# Shaping a minibinder against a Citrobacter ORF6N protein

Target, an ORF6N domain-containing protein from Citrobacter (possibly a single domain of it): MSNHHVMGTATPKNSNTTHSIAGLPFICFRQQYLIATQDLAQSLKIEPVRIHQNFKRNEKRFKEHRHYFVVTGSELKFLSDQHNGFVSKHTSQMILWTISGALNIAKTVETDEAWLVYEQLSMHLVSELGGRW

Starting binder, 90 residues: SPNLSPEERAELEKDEREGKQEFVELALNGLSLMFKTFKKAGMTDEEYDALQKHLDSVREGHEAAKKDPSLLPKNVADLEKLIAEAKKHL

The predicted pose of the binder on its target:
Amino acid sequence: MSNHHVMGTATPKNSNTTHSIAGLPFICFRQQYLIATQDLAQSLKIEPVRIHQNFKRNEKRFKEHRHYFVVTGSELKFLSDQHNGFVSKHTSQMILWTISGALNIAKTVETDEAWLVYEQLSMHLVSELGGRW
Amino acid sequence: SPNLSPEERAELEKDEREGKQEFVELALNGLSLMFKTFKKAGMTDEEYDALQKHLDSVREGHEAAKKDPSLLPKNVADLEKLIAEAKKHL
Repeated sequence: MSNHHVMGTATPKNSNTTHSIAGLPFICFRQQYLIATQDLAQSLKIEPVRIHQNFKRNEKRFKEHRHYFVVTGSELKFLSDQHNGFVSKHTSQMILWTISGALNIAKTVETDEAWLVYEQLSMHLVSELGGRW
Repeated sequence: SPNLSPEERAELEKDEREGKQEFVELALNGLSLMFKTFKKAGMTDEEYDALQKHLDSVREGHEAAKKDPSLLPKNVADLEKLIAEAKKHL
């Protein structure tokens, strides 16, 4: 089977496919389900700037590649070309959040809406695990 | 070089260990919520208490593994058993 925990649920060429996980719009990129800051913010009913603030305030609790990916250069252009409106016109880099990153962000928001997202995403994590990861 | 320095290898092992510990914590939180939905859906108090007791045991193993990383493989194996048990109720 795929090494590197690769799931073949989406191919590089199937870039318009979003996956609704716990009601959140994830994409498949870098062999993981990832969600952009603007979509996560919309799902949590907060402004994107609040996600950036909470990330910076708690930066030591976030690790690149475990909780988020920073996308720049050709990869950013690829995502922009494949997902209209996914990348703002003036963005030189973008953060994409993993499921665990989204969980950590939701935990920092402390609203009823964020708690519901945390609950559904946490239960999804368990129910989609089939044994060894 | 194809070989990691001792310092690079130690950092990689630390990161992997921390990631597994975080996974255990997230899964235990998800299981706790899942067991509450089972109870609301009609699971008996006896069945719920047994699952909760098993979850508490795995959570104790998680806390122990944070203090002694050599316990992490057993903790992960115990978590996987609990997940398999929980899935019988889905």

The target's site was largely helical, running from Ser100 and Asn104 through Trp115 and Tyr118 to Leu125 and Val126. Its loops added Lys63, Arg66, His67, Leu129 and Trp133. The binder met this surface with helix 1 (here positions 14 to 37) and helix 3 (positions 76 to 90).

All structures and binding effects described here were computed, not measured. Each candidate was built from, and compared with, the best design so far, called the reference. Every swap was in the binder.

## The helical face around Met123

The first swap, K87L, replaced a helix 3 lysine that rested against the target's Ser127. Predicted binding was about the same, and the starting design remained the reference. The leucine only grazed Ser127 and Gly130, suggesting that this position offered little for a greasy side chain to cover.

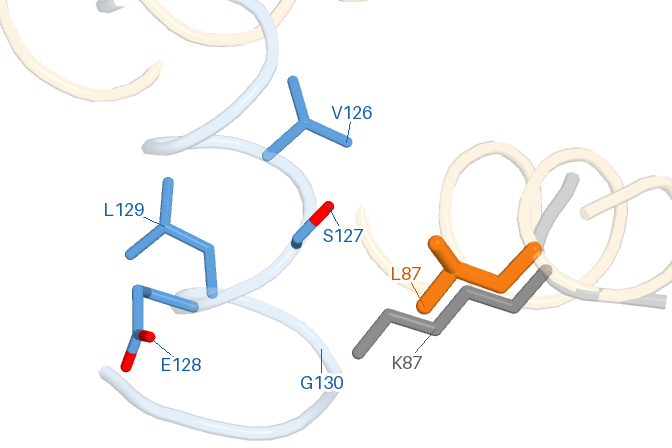
K87L beside the target's Ser127 and Gly130, with the old side chain gray, the new one orange and target residues blue. Throughout, dashed lines are the polar contacts of just the one model drawn; the description keeps to bonds found in a majority of the models.

In helix 1, L33F changed a leucine that lay against the target's Glu119 and Met123. This candidate was predicted to bind better and became the reference. Phe33 kept both contacts and also reached Trp115 and Tyr118. Its broad ring probably covered this partly aromatic patch more fully than leucine could.

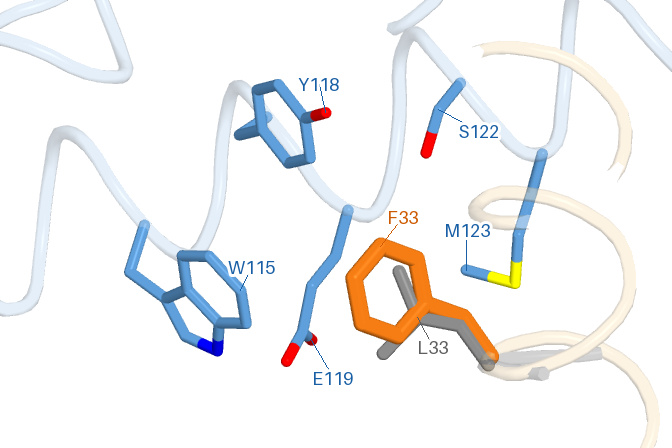
L33F with the target's Trp115, Tyr118, Glu119 and Met123.

G30S/L31Q altered two neighbors: Gly30, which barely met the target's Ser122, Met123 and Val126, and Leu31, which leaned on Val126. The pair was expected to reduce affinity sharply and was discarded. No reliable bound arrangement emerged. Crowding at position 30 or a polar group beside Val126 could each have been responsible.

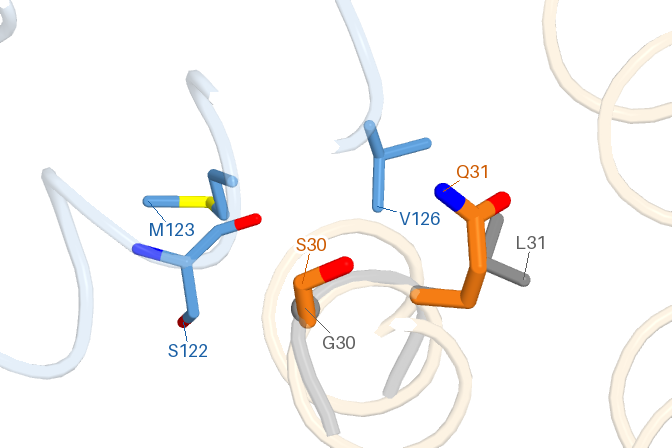
G30S/L31Q laid onto the earlier design's pose, near the target's Ser122, Met123 and Val126.

G30L changed only that lightly touching glycine. The result was a far poorer predicted binder, again without a trustworthy pose, and the reference stood. Glycine's sparse contacts probably concealed a tight fit: lacking a side chain, it could let helix 1 approach where leucine had no room.

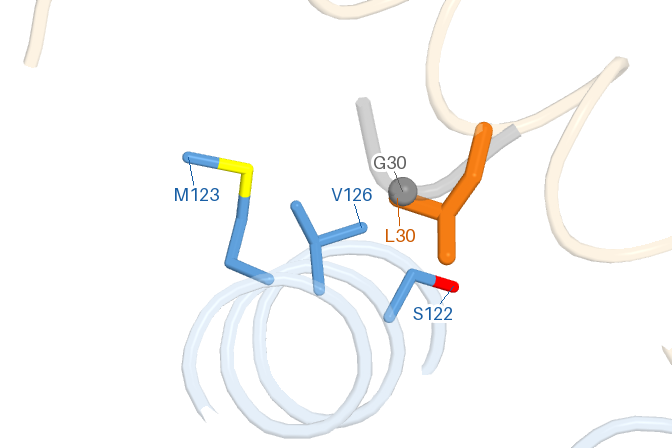
G30L with the target's Ser122, Met123 and Val126.

## From Leu125 and Trp133 to the Arg66 loop

F23M/L26F replaced Phe23, which touched the target's Leu129 and Trp133, and Leu26, which sat on Ser100, Leu103 and Leu125. Superior by the score, this candidate took over as the reference. Met23 lay against Leu125 and Trp133, while Phe26 added Tyr118 to the leucine's partners. The binder's Ala27 and Leu79 also gained contact with Trp133. A larger ring beside a flexible methionine may have fitted better, though neither swap could be credited alone.

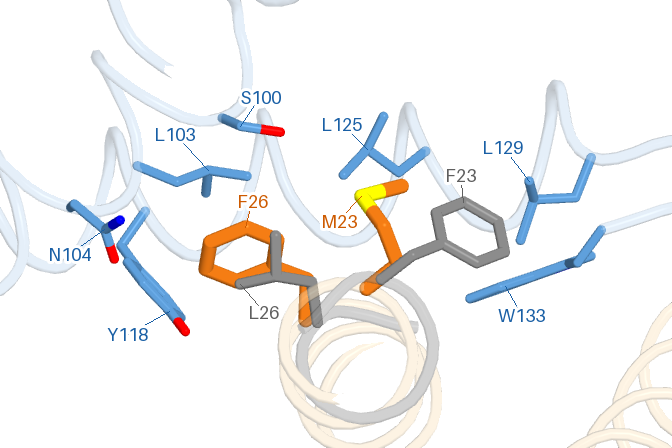
F23M/L26F with the target's Leu103, Tyr118, Leu125 and Trp133.

G19A added a methyl group to a glycine that just brushed the target's Arg66. Expected affinity hardly moved, so the swap was not kept. Ala19 did settle against Arg66, while the binder's Glu80 lost touch with the target's Gly131. Unlike leucine at position 30, this small addition was evidently accommodated.

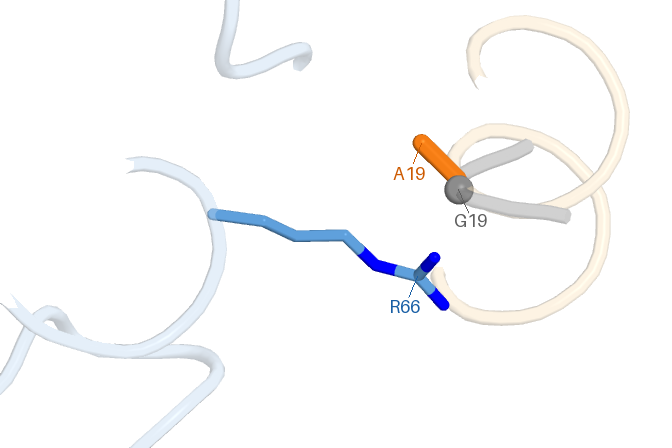
G19A next to the target's Arg66.

E22L removed a glutamate that hydrogen-bonded to the target's His67 and Asn104 and also lay against His67. The candidate was predicted to bind much worse and was dropped. Leu22 still touched the histidine but could make neither hydrogen bond. Those polar partners apparently needed an acceptor, and mere contact was no substitute.

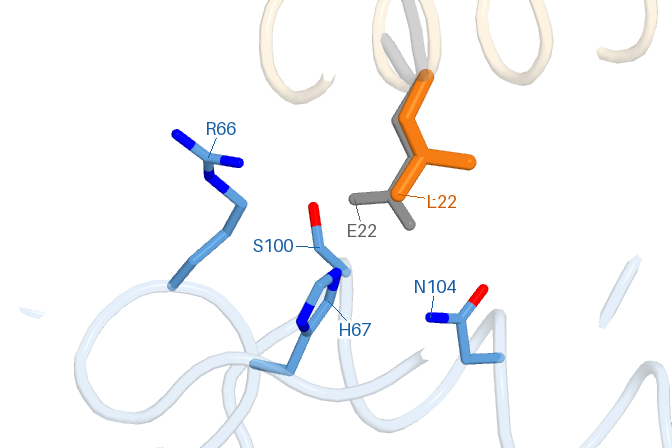
E22L among the target's Arg66, His67, Ser100 and Asn104.

A27I/T37R/V76M/I83V spanned both binding helices. Beforehand, Ala27 and Val76 touched the target's Trp133, Thr37 skimmed Met123, and Ile83 met Val126 and Trp133. Together the swaps were expected to enhance affinity, and all were carried into the new reference. Ile27 now lay on Leu125 and Leu129, Arg37 on Met123, Met76 on Trp133, and Val83 on Val126 and Leu129. Better nonpolar packing plausibly outweighed the losses, which included a salt bridge from the binder's Glu25 to the target's Lys107. No single swap was isolated.

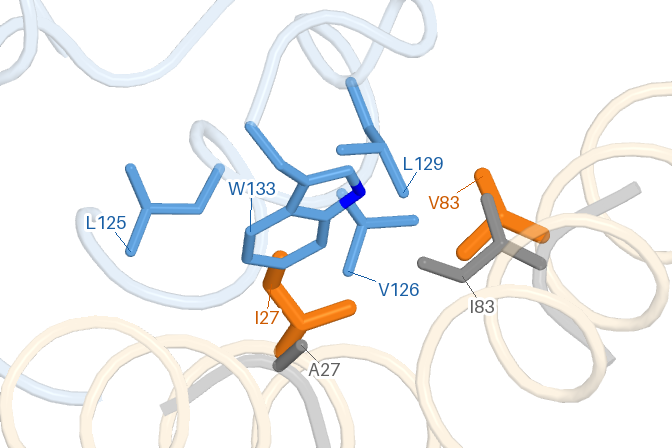
A27I/I83V with the target's Leu125, Val126, Leu129 and Trp133.

E22R reversed the charge of the glutamate bonded to the target's His67 and Asn104. It gave a poorer predicted binder and was set aside. Arg22 lost both hydrogen bonds and lay against the target's like-charged Arg66. The binder shifted, and its Asp15 lost its bonds to Arg66. As with leucine, the missing acceptor was a likely cause, here perhaps joined by repulsion.

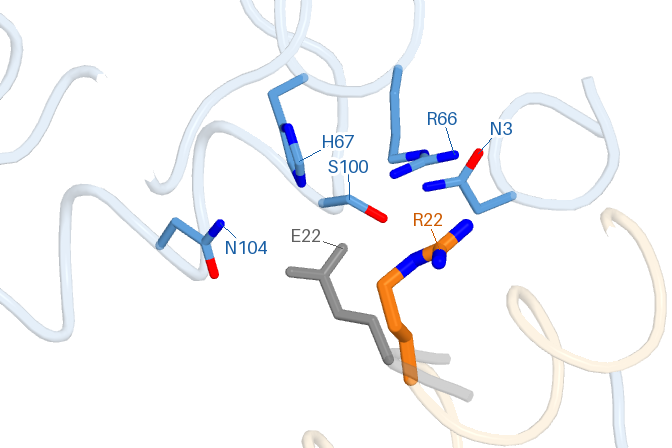
E22R near the target's Arg66, His67 and Asn104.

## Along helix 1 and across to helix 3

D15G/R37H changed opposite ends of the helix 1 contact. Asp15 had formed a salt bridge and a backbone hydrogen bond with the target's Arg66, while Arg37 rested on Met123. The candidate was about level by the score, leaving the reference in place. Gly15 scarcely touched Arg66, and the binder's Phe33 lost Trp115, but His37 kept Met123 and hydrogen-bonded to Glu119. Either the Arg66 bonds mattered little or the new bond made up for them.

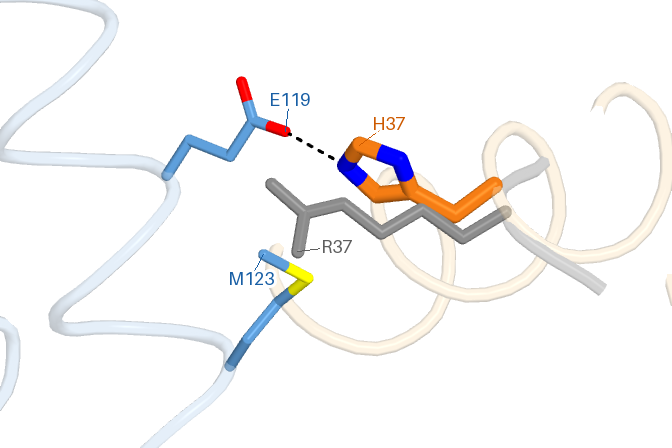
R37H with the target's Glu119 and Met123.

D15K/F26L replaced the same Arg66-bound aspartate, along with the ring that covered the target's Ser100, Leu103, Tyr118 and Leu125. This combination was predicted to bind worse and was not adopted. Lys15 retained the backbone hydrogen bond without the salt bridge, Leu26 no longer reached Tyr118, and the binder's Phe33 lost Trp115. Reduced aromatic packing may have hurt, but so might a positive charge near Arg66.

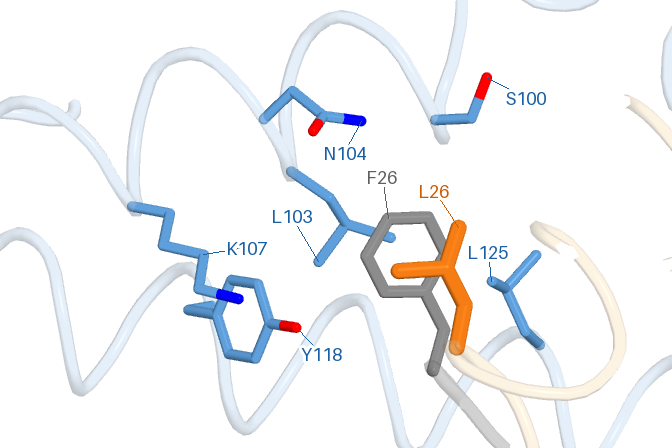
F26L with the target's Ser100, Leu103, Tyr118 and Leu125.

F26L/G30I/F33T/E80K changed both rings that touched the target's Tyr118, the glycine facing Ser122, and a glutamate hydrogen-bonded to Trp133. Far inferior by the score, it was rejected. In a shifted pose, Ile30 pressed on Ser122, Leu26 barely reached its partners, and Thr33 had no lasting contact. Lys80 touched Trp133 without the hydrogen bond, and the binder's Glu22 lost its bond to Asn104. Bulk at position 30 may have wedged the helix away, although the missing rings offered another explanation.

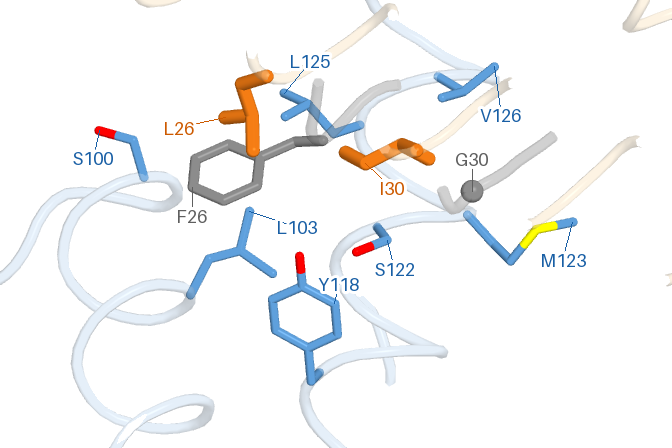
F26L/G30I with the target's Leu103, Tyr118, Ser122 and Leu125.

F33L, on its own, exchanged the ring spanning the target's Trp115, Tyr118, Glu119 and Met123 for the original leucine. It was expected to reduce affinity, so Phe33 stayed. Leu33 held only Glu119 and Met123. This mirrored L33F in a different background and supported the inference that reaching the two aromatic residues was valuable.

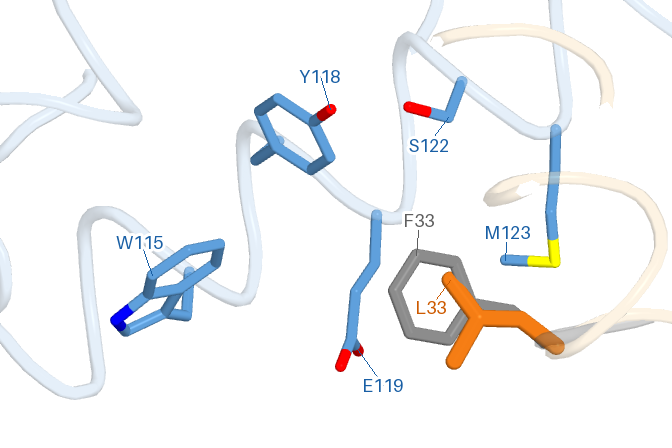
F33L with the target's Trp115, Tyr118, Glu119 and Met123.

F26Q/I27T/M34F/E80D involved Phe26 on the target's Leu103 and Tyr118 patch, Ile27 on Leu125 and Leu129, Met34 on Val126, and Glu80 bonded to Trp133. The candidate was a much poorer predicted binder and went no further. Gln26 hydrogen-bonded to Ser100 but lost Tyr118, Thr27 only brushed Val126, and the binder's Val83 lost Val126 and Leu129. Phe34 added Met123, and Asp80 kept the Trp133 bond. New salt bridges formed elsewhere too, yet apparently could not repay the lost nonpolar packing.

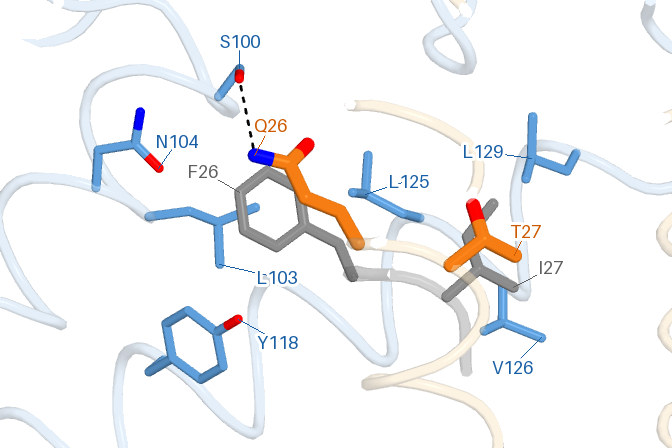
F26Q/I27T with the target's Ser100, Tyr118, Leu125, Val126 and Leu129.

D15T/E16L/G30A/E80V replaced the acids bonded to the target's Arg66 and Trp133, a glutamate grazing Asn3, and the glycine facing Ser122. Predicted binding was worse, and the reference held. Thr15 barely met Arg66, while Leu16 and Val80 found no stable partner. The pose moved, bringing Ala30 onto the target's Tyr118 as the binder's Phe33 left it. Even a methyl at position 30 may have displaced the helix, but the lost polar bonds could also have contributed.

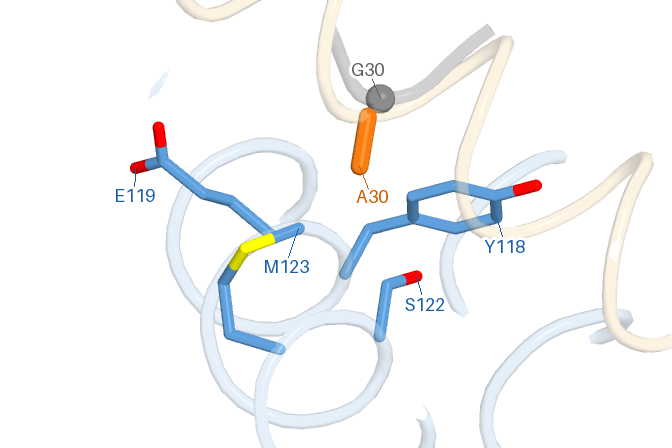
G30A, with the old binder laid onto the new pose, near the target's Tyr118, Ser122 and Met123.

M23A/F33L/R37E/L79Y altered Met23 on the target's Leu125 and Trp133, Phe33 on the Trp115 and Tyr118 patch, Arg37 on Met123, and Leu79 on Trp133. The set was expected to reduce affinity greatly and was not retained. Ala23 made no steady contact, Leu33 missed both aromatic residues, and Glu37 and Tyr79 merely skimmed Met123 and Leu129, respectively. The binder's Lys87 also let go of Ser127. Because F33L alone had cost less, the other swaps probably added to the damage.

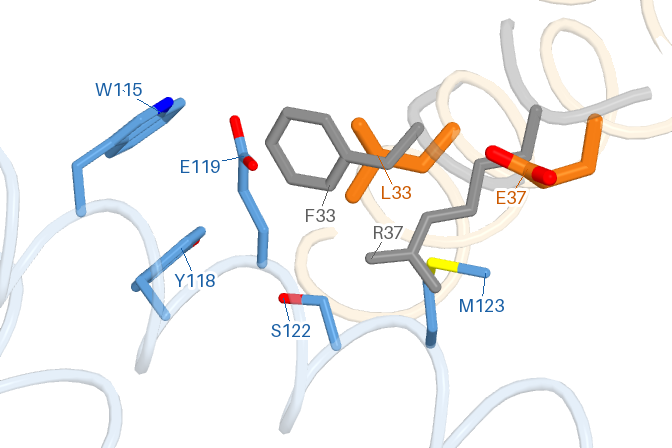
F33L/R37E with the target's Trp115, Tyr118, Glu119 and Met123.

## The whole interface

The best design combined L33F, F23M/L26F and A27I/T37R/V76M/I83V. It was predicted to bind far better than the starting binder, with a confidently modelled interface.

Final binder: SPNLSPEERAELEKDEREGKQEMVEFILNGLSFMFKRFKKAGMTDEEYDALQKHLDSVREGHEAAKKDPSLLPKNMADLEKLVAEAKKHL

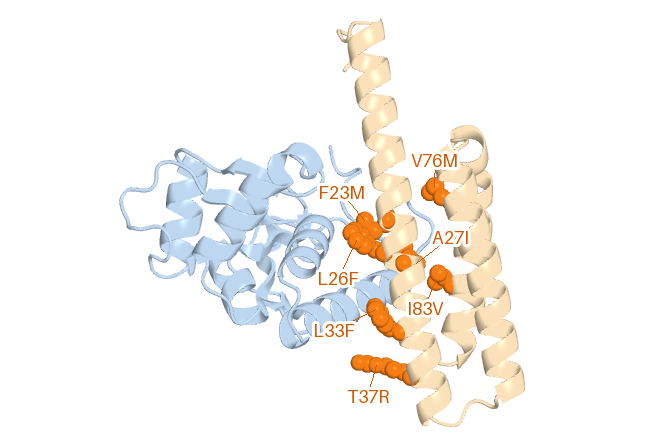
The final complex, with the target pale blue, the binder pale orange and side chains that differ from the start as orange spheres.

The predictions favored a nonpolar face on helix 1. The clearest preference was for phenylalanine at binder position 33, reaching the target's Trp115 and Tyr118. Phenylalanine at 26 and isoleucine at 27 suited the surface around Leu103, Leu125 and Leu129, although that evidence came from combined swaps. Likewise, the favored design placed Met23, Met76 and Leu79 around the target's Trp133, and Leu31, Met34 and Val83 against Val126.

Two other binder positions had different needs. Position 22 did best with glutamate, hydrogen-bonding to the target's His67 and Asn104. Position 30 did best with glycine: every candidate with a side chain there fared worse, though only leucine was tried alone. Positions 15, 19, 37 and 87 tolerated some change without predicted gain.

The predictions thus argued against adding bulk at 30, putting leucine or a positive charge at 22, shrinking the rings at 26 and 33, and trading central nonpolar packing for polar contacts.